# Designing a nanobody against a Streptomyces response regulator

The target was a response regulator from Streptomyces, possibly a single domain of it.

Target sequence: MPVVTPVPVPVPAAVRFKAACPDCRGRFELPAGALRLVIGASSRTTFYSFTCPECGAAVRKPAGERIIELLTGGGVRTLRLHTAP

Starting nanobody, numbered sequentially: EVQLVESGGGVVQPGGSLRLSCAASGFTIGSYVMYWYRQAAGIERELIAAIADDEFEIYVDSVKGRFTISRDNSENTMYLQMNSLRAEDTGLYYCATSLSSTTRYRILYWGQGTLVTVSS

Computed backbone of the complex, before any changes:
């Protein structure tokens, strides 16, 4: 059986995220500081956000496991929410 | 058995283009984040690009605007289109994946690598 050990892989500080704005339909390369990731108790409370650099819209999109892995690996600021009782 | 096999490396002049392929077997490529790394002589492997889906990709600044990551889920294959190649792009190029169900970034599988040489 393979033994999986959590070893972080270094990610250069100067990564860019190619993202799309649903309002203006533009595609942009954003630095990690332009995005936020919120991880909630469920997929419905887990999302990422940014402000569209072209039209100024506040963009929020659901973040599945693949998106979470990519964003956390790229150094995006992440807030983990407590589950309310 | 999980396997990743890179191909498409070669010798190219500065300013040239190459397209690398990563053929995956043993898992469905579209279900996981896929990565390209490179390793120059005497340096640790470095991440250069990753793809989570068609709308979300990352690139390091040194390849931004020159390299494009993509995938073809029907062929279970990932690609790296490399344009405007420079001497500093010389190295061994690996595809990689975590196959992880956690939110933590961790590479579990690597290909054997394909050599890219950019020289005058």
């Amino acid at each position: 059986m393979p033994v999986v050990t959590p070893v972080p892989v270094p990610v250069p500080a100067a990564v860019r995220f190619k993202a799309a704005c649903p309002d203006c339909r533009g595609r942009f390369e954003l630095p990690a500081g332009a995005l936020r990731l919120v991880i909630g108790a469920s997929s419905r409370t887990t999302f990422y956000s940014f402000t569209c650099p072209e039209c100024g819209a506040a963009v929020r999109k659901p973040a599945g496991e693949r998106i979470i892995e990519l964003l956390t690996g790229g150094g995006v600021r992440t807030l983990r929410l407590h589950t309310a009782p | 058995e999980v396997q990743l096999v890179e191909s498409g490396g070669g010798v190219v002049q500065p300013g040239g283009s190459l397209r690398l392929s990563c053929a995956a077997s043993g898992f469905t490529i579209g279900s996981y984040v896929m990565y390209w790394y490179r390793q120059a002589a005497g340096i640790e492997r470095e991440l250069i690009a990753a793809i989570a889906d068609d709308e979300f990709e990352i690139y390091v600044d040194s390849v931004k605007g020159r390299f494009t990551i993509s995938r073809d889920n029907s062929e279970n294959t990932m690609y790296l289109q490399m344009n405007s190649l420079r001497a500093e792009d010389t190295g061994l190029y690996y595809c990689a994946t975590s196959l992880s169900s956690t939110t933590r970034y961790r590479i579990l599988y690597w290909g054997q690598g394909t050599l890219v040489t950019v020289s005058s």

All structures and binding outcomes here were predicted by computation, not measured.

## 1. F56L/R106L

The first variant placed leucines in CDR2 and CDR3. The starting nanobody had no reliable binding model, so what F56 and R106 touched was unknown. Introducing F56L/R106L was predicted to raise binding, and the variant became the parent, the design on which further substitutions were made.

L56 settled among target F17, A19, I67, L70 and L71, while L106 met target P8. Leucine probably suited that hydrophobic pocket, although neither substitution was tested alone.

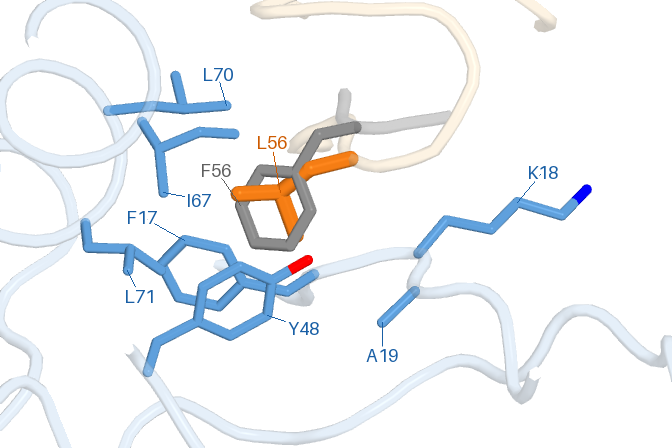
F56L, with the old side chain gray, the new one orange, and target residues including F17, I67 and L70 blue. Each close-up shows one of several predicted models, with close polar atoms joined by dashes; the text counts only contacts that most of the models share.

## 2. Y35L/I58W

In CDR1, Y35 touched target V9 and hydrogen-bonded to target E69; in CDR2, I58 lay against target V15, F17 and L70. The predicted effect of Y35L/I58W was much weaker binding, so the parent stayed.

No dependable complex emerged. Losing the hydroxyl, crowding the surface with tryptophan, or both could have been responsible.

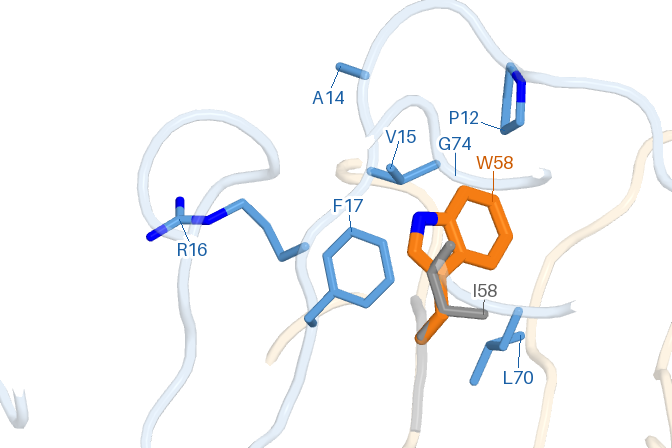
I58W, overlaid on the parent's pose near target V15, F17 and L70.

## 3. S31W/V33D

In CDR1, S31 grazed target R66, and V33 rested against target R66 and E69. The sequence containing S31W/V33D was predicted to bind far more loosely and was dropped.

Its placement was uncertain. Aspartate may have been repelled by target E69, or tryptophan may not have fitted.

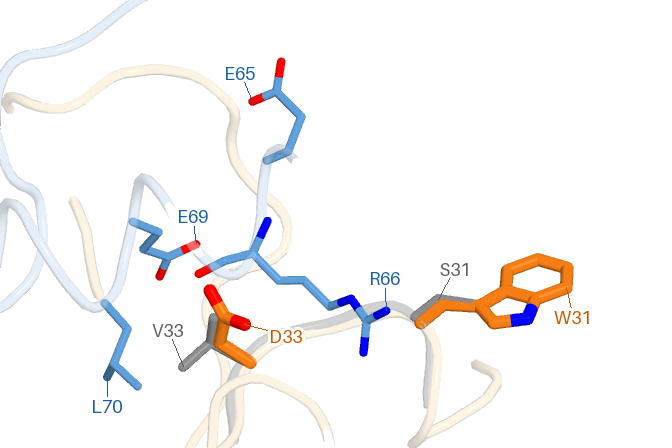
S31W/V33D, overlaid on the parent's pose near target R66 and E69.

## 4. S98K/S101F

In CDR3, S98 brushed target E69, while S101 had no consistent partner. Grafting S98K/S101F onto the parent improved its modelled grip, and both substitutions were carried forward.

K98 lay against target E69, and F101 covered target E65, R66 and E69. The longer side chains probably reached this helix better, with lysine also complementing the glutamate's charge. Their separate contributions were unknown.

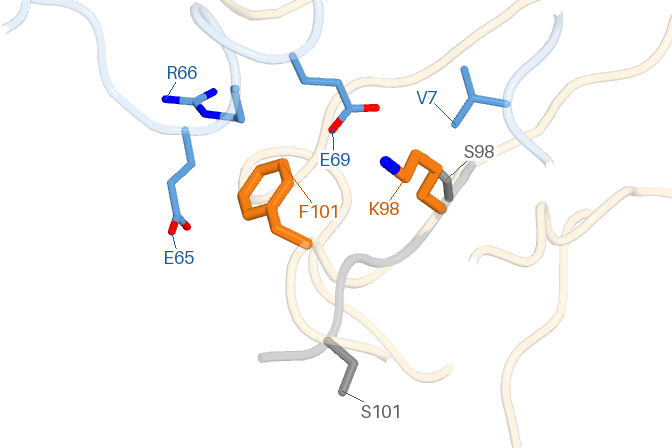
S98K/S101F near target E65, R66 and E69, with the earlier binder overlaid on the new pose.

## 5. A50L/L108F

A50 in CDR2 lightly touched target L70; L108 in CDR3 made no persistent contact. The interface with A50L/L108F was predicted to be far worse than the parent's, and the pair was discarded.

The variant could not be placed reliably. Crowding at position 50 was plausible, but so was a poor fit for F108.

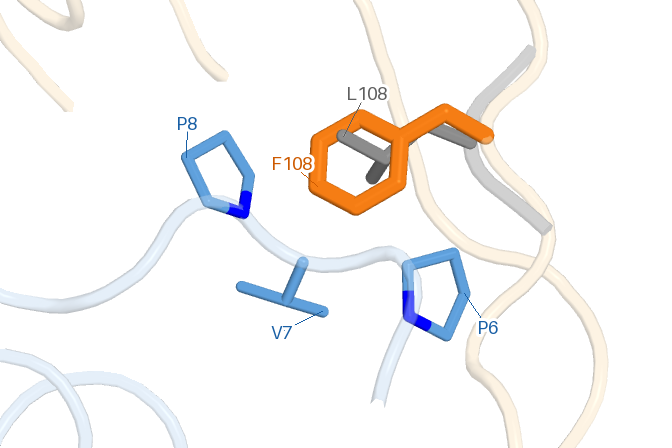
L108F, overlaid on the parent's pose near target P6, V7 and P8.

## 6. A50Y/A52V

In CDR2, A50 skimmed target L70, while A52 nestled against target R66, I67 and L70, its backbone hydrogen-bonding to that arginine. Introducing A50Y/A52V was expected to lower binding sharply, so the parent was retained.

No convincing arrangement was found. The alanines may have allowed a close approach to the helix that one or both larger residues blocked.

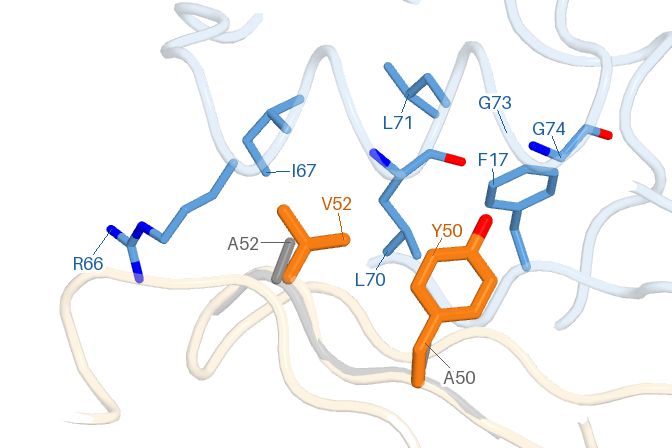
A50Y/A52V, overlaid on the parent's pose near target R66, I67 and L70.

## 7. E55D/L106N

E55 in CDR2 touched target A20, shared a backbone hydrogen bond with it, and formed a salt bridge with target K61. L106 in CDR3 now contacted target P6. The expected effect of E55D/L106N was neither stronger nor weaker binding, and the parent stayed.

D55 preserved the glutamate's interactions and added a salt bridge to target R27, while N106 only grazed target P6, V7 and V9. Either both substitutions were tolerated or their effects cancelled.

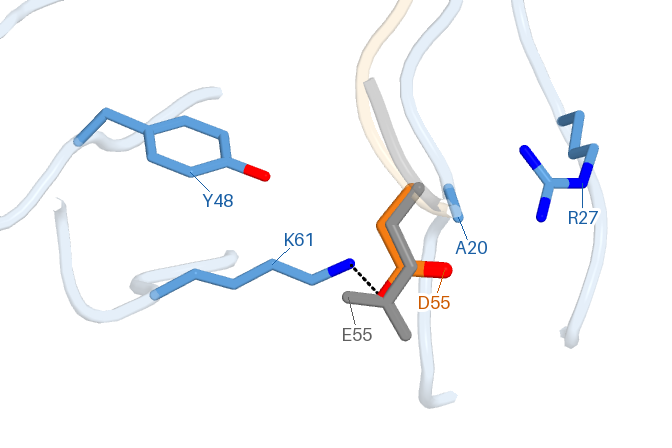
E55D beside target A20, R27 and K61.

## 8. S100G

S100 in CDR3 had no lasting contact with the target. The sequence containing S100G was predicted to bind more loosely and was set aside.

G100 also lacked a partner, but neighboring F101 lost contact with target E65 and R66. Glycine's flexibility may have unsettled the loop that presented the ring.

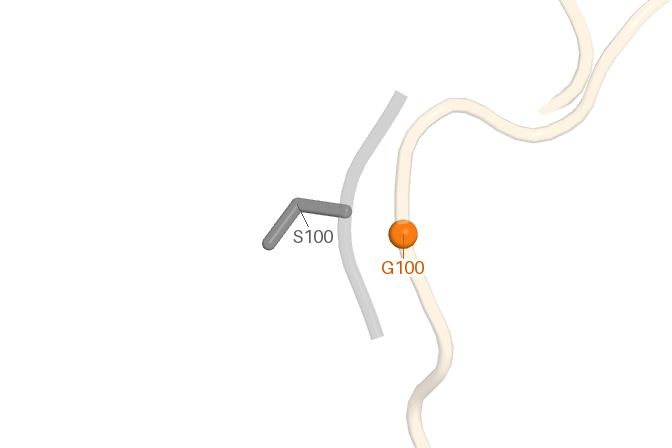
S100G, with no target residue near enough to draw.

## 9. D53V

D53 in CDR2 made only glancing contact with target R66 and I67. Grafting D53V onto the parent greatly loosened its computed grip, and it was rejected.

No trustworthy binding model remained. The light contacts did not explain so large an effect, though aspartate may have supported the loop's shape or complemented the nearby arginine.

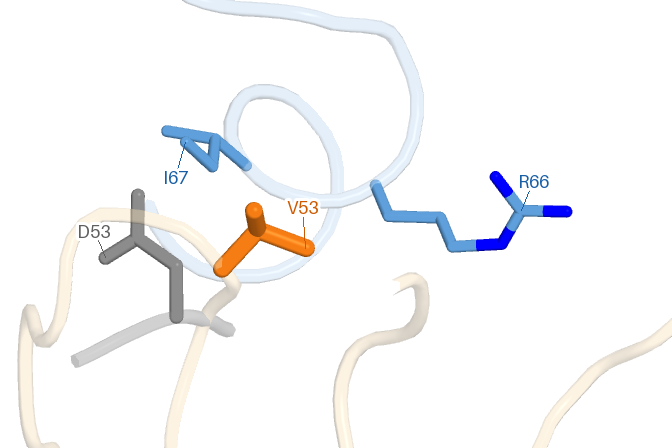
D53V beside target R66 and I67.

## 10. L56V

L56 in CDR2 occupied the pocket of target F17, A19, I67, L70 and L71. The modelled interface with L56V was worse than the parent's, so leucine stayed.

V56 reached only target I67, and binder E55 lost its backbone bond to target A20. Valine was apparently too short to fill the pocket.

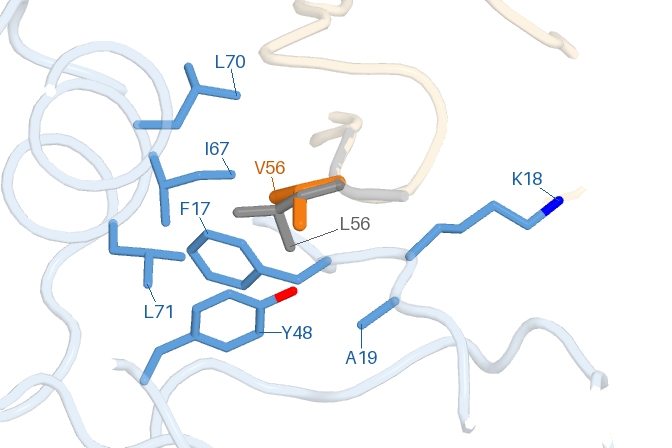
L56V among target F17, A19, I67, L70 and L71.

## 11. V33R/L108Y

V33 in CDR1 contacted target R66 and E69, whereas L108 in CDR3 had no regular partner. Introducing V33R/L108Y was predicted to lower binding greatly, and neither was kept.

The binding geometry became uncertain. Arginine may have crowded or repelled target R66, although this was also another setback involving an aromatic residue at position 108.

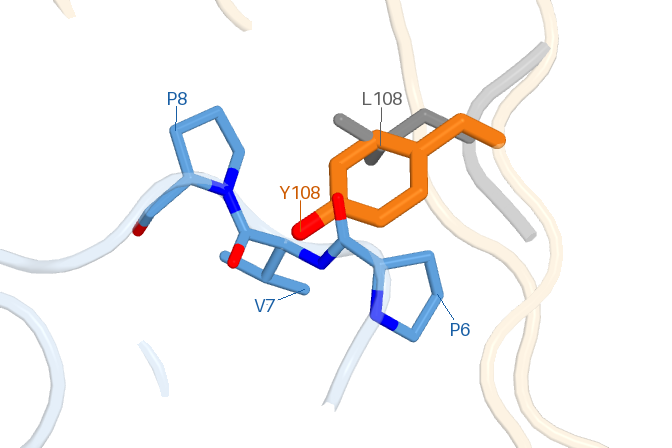
L108Y, overlaid on the parent's pose near target P6, V7 and P8.

## 12. I51N

I51 in CDR2 was in marginal contact with target L70. The predicted effect of I51N was weaker binding, so isoleucine remained.

N51 made the same faint contact, and binder D61 gained a salt bridge to target R16. These contacts did not explain the decline; a polar residue may have disturbed the nanobody's own packing.

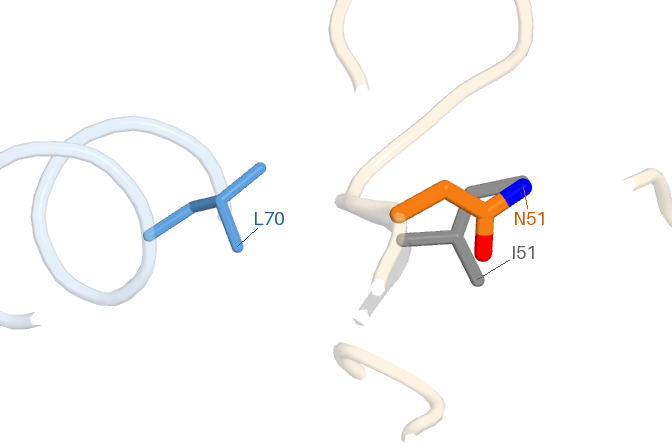
I51N near target L70.

## 13. I58L

I58 in CDR2 lay against target F17 and L70 in this parent. The sequence containing I58L was predicted to bind more tightly and became the new parent.

L58 held both contacts and also reached target V15. Elsewhere, binder L106 gained contact with target V9, and binder I107 and Y109 with target V4. Since leucine and isoleucine are the same size, different branching probably improved the fit.

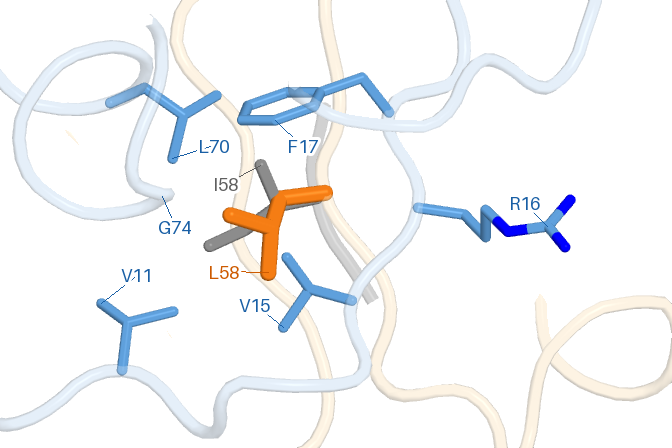
I58L beside target V15, F17 and L70.

## 14. G30W/E55I

The backbone of G30 in CDR1 hydrogen-bonded to target R66, while E55 in CDR2 engaged target A20 and K61. Grafting G30W/E55I onto the parent loosened its predicted grip, and the pair was dropped.

W30 kept its bond. I55 still touched both partners but lost the backbone bond and salt bridge, and binder K64 lost its bridge to target E29. Those polar losses offered a likely explanation, without excluding a cost from tryptophan.

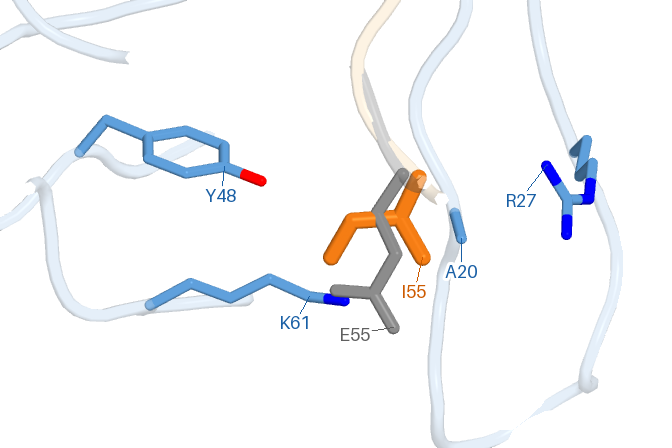
E55I beside target A20, R27 and K61.

## 15. A52D

A52 in CDR2 sat against target R66, I67 and L70, with a backbone bond to the arginine. The computed interface with A52D was far worse than the parent's, so alanine stayed.

Binder D52 and D53 both gained salt bridges to target R66. However, the backbone bonds from binder positions 52 and 55 disappeared, as did the bridge from K64 to target E29. Accommodating a larger, charged group beside hydrophobic residues probably cost more than the new bridges returned.

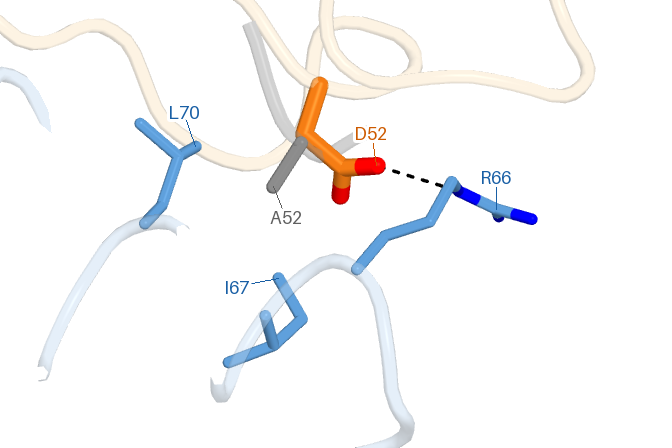
A52D beside target R66, I67 and L70.

## 16. V33L/L56K

V33 in CDR1 leaned on target R66 and E69, and L56 in CDR2 filled the pocket around target F17. Introducing V33L/L56K was expected to lower binding steeply, and the parent stood.

No reliable complex was obtained. Burying lysine's charge was a plausible cause, though extra bulk at position 33 may have contributed.

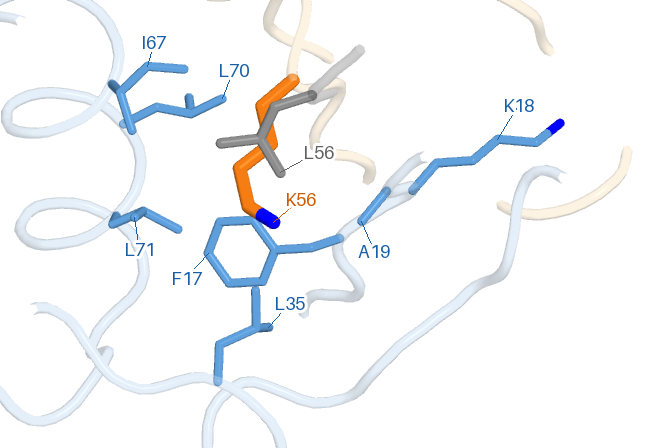
L56K, overlaid on the parent's pose near target F17, I67, L70 and L71.

## What the target wants from a binder

The best design carried F56L/I58L/S98K/S101F/R106L. It was predicted to bind far better than the start, with moderate confidence in its interface.

Final sequence: EVQLVESGGGVVQPGGSLRLSCAASGFTIGSYVMYWYRQAAGIERELIAAIADDELELYVDSVKGRFTISRDNSENTMYLQMNSLRAEDTGLYYCATKLSFTTRYLILYWGQGTLVTVSS

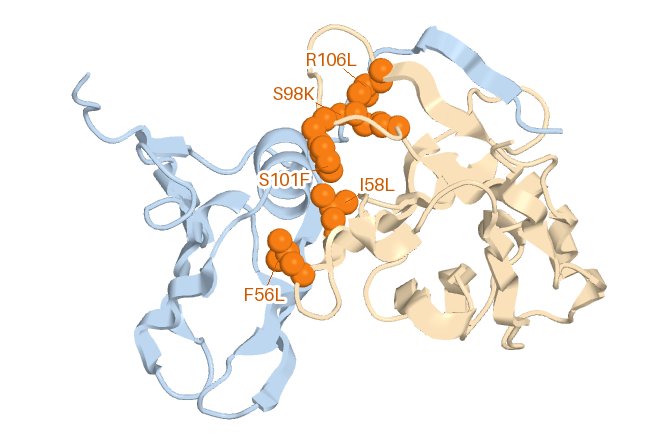
The final complex, with the target pale blue, the binder pale orange and the substituted side chains as orange spheres.

CDR2 carried much of the modelled interface. The predictions favored leucines at binder positions 56 and 58 against the hydrophobic surface around target F17 and L70, a small alanine at 52, and an acidic residue at 55 near target K61. Binder E55, E57, Y59 and D61 paired their backbones with target A20, K18, R16 and A14, while binder L106, L108 and W110 did likewise with target V7, T5 and V3.

Facing target E65, R66 and E69, the favored combination was a compact V33, a hydrogen-bonding Y35, a positive K98 and an aromatic F101. The predictions also favored keeping binder I51, D53 and S100 despite their scant contacts.

They disfavored shortening L56 or placing aspartate at 52. Charge at 33 or 56 and added bulk at 33, 50, 58 or 108 also looked worth avoiding, although that evidence came only from paired substitutions.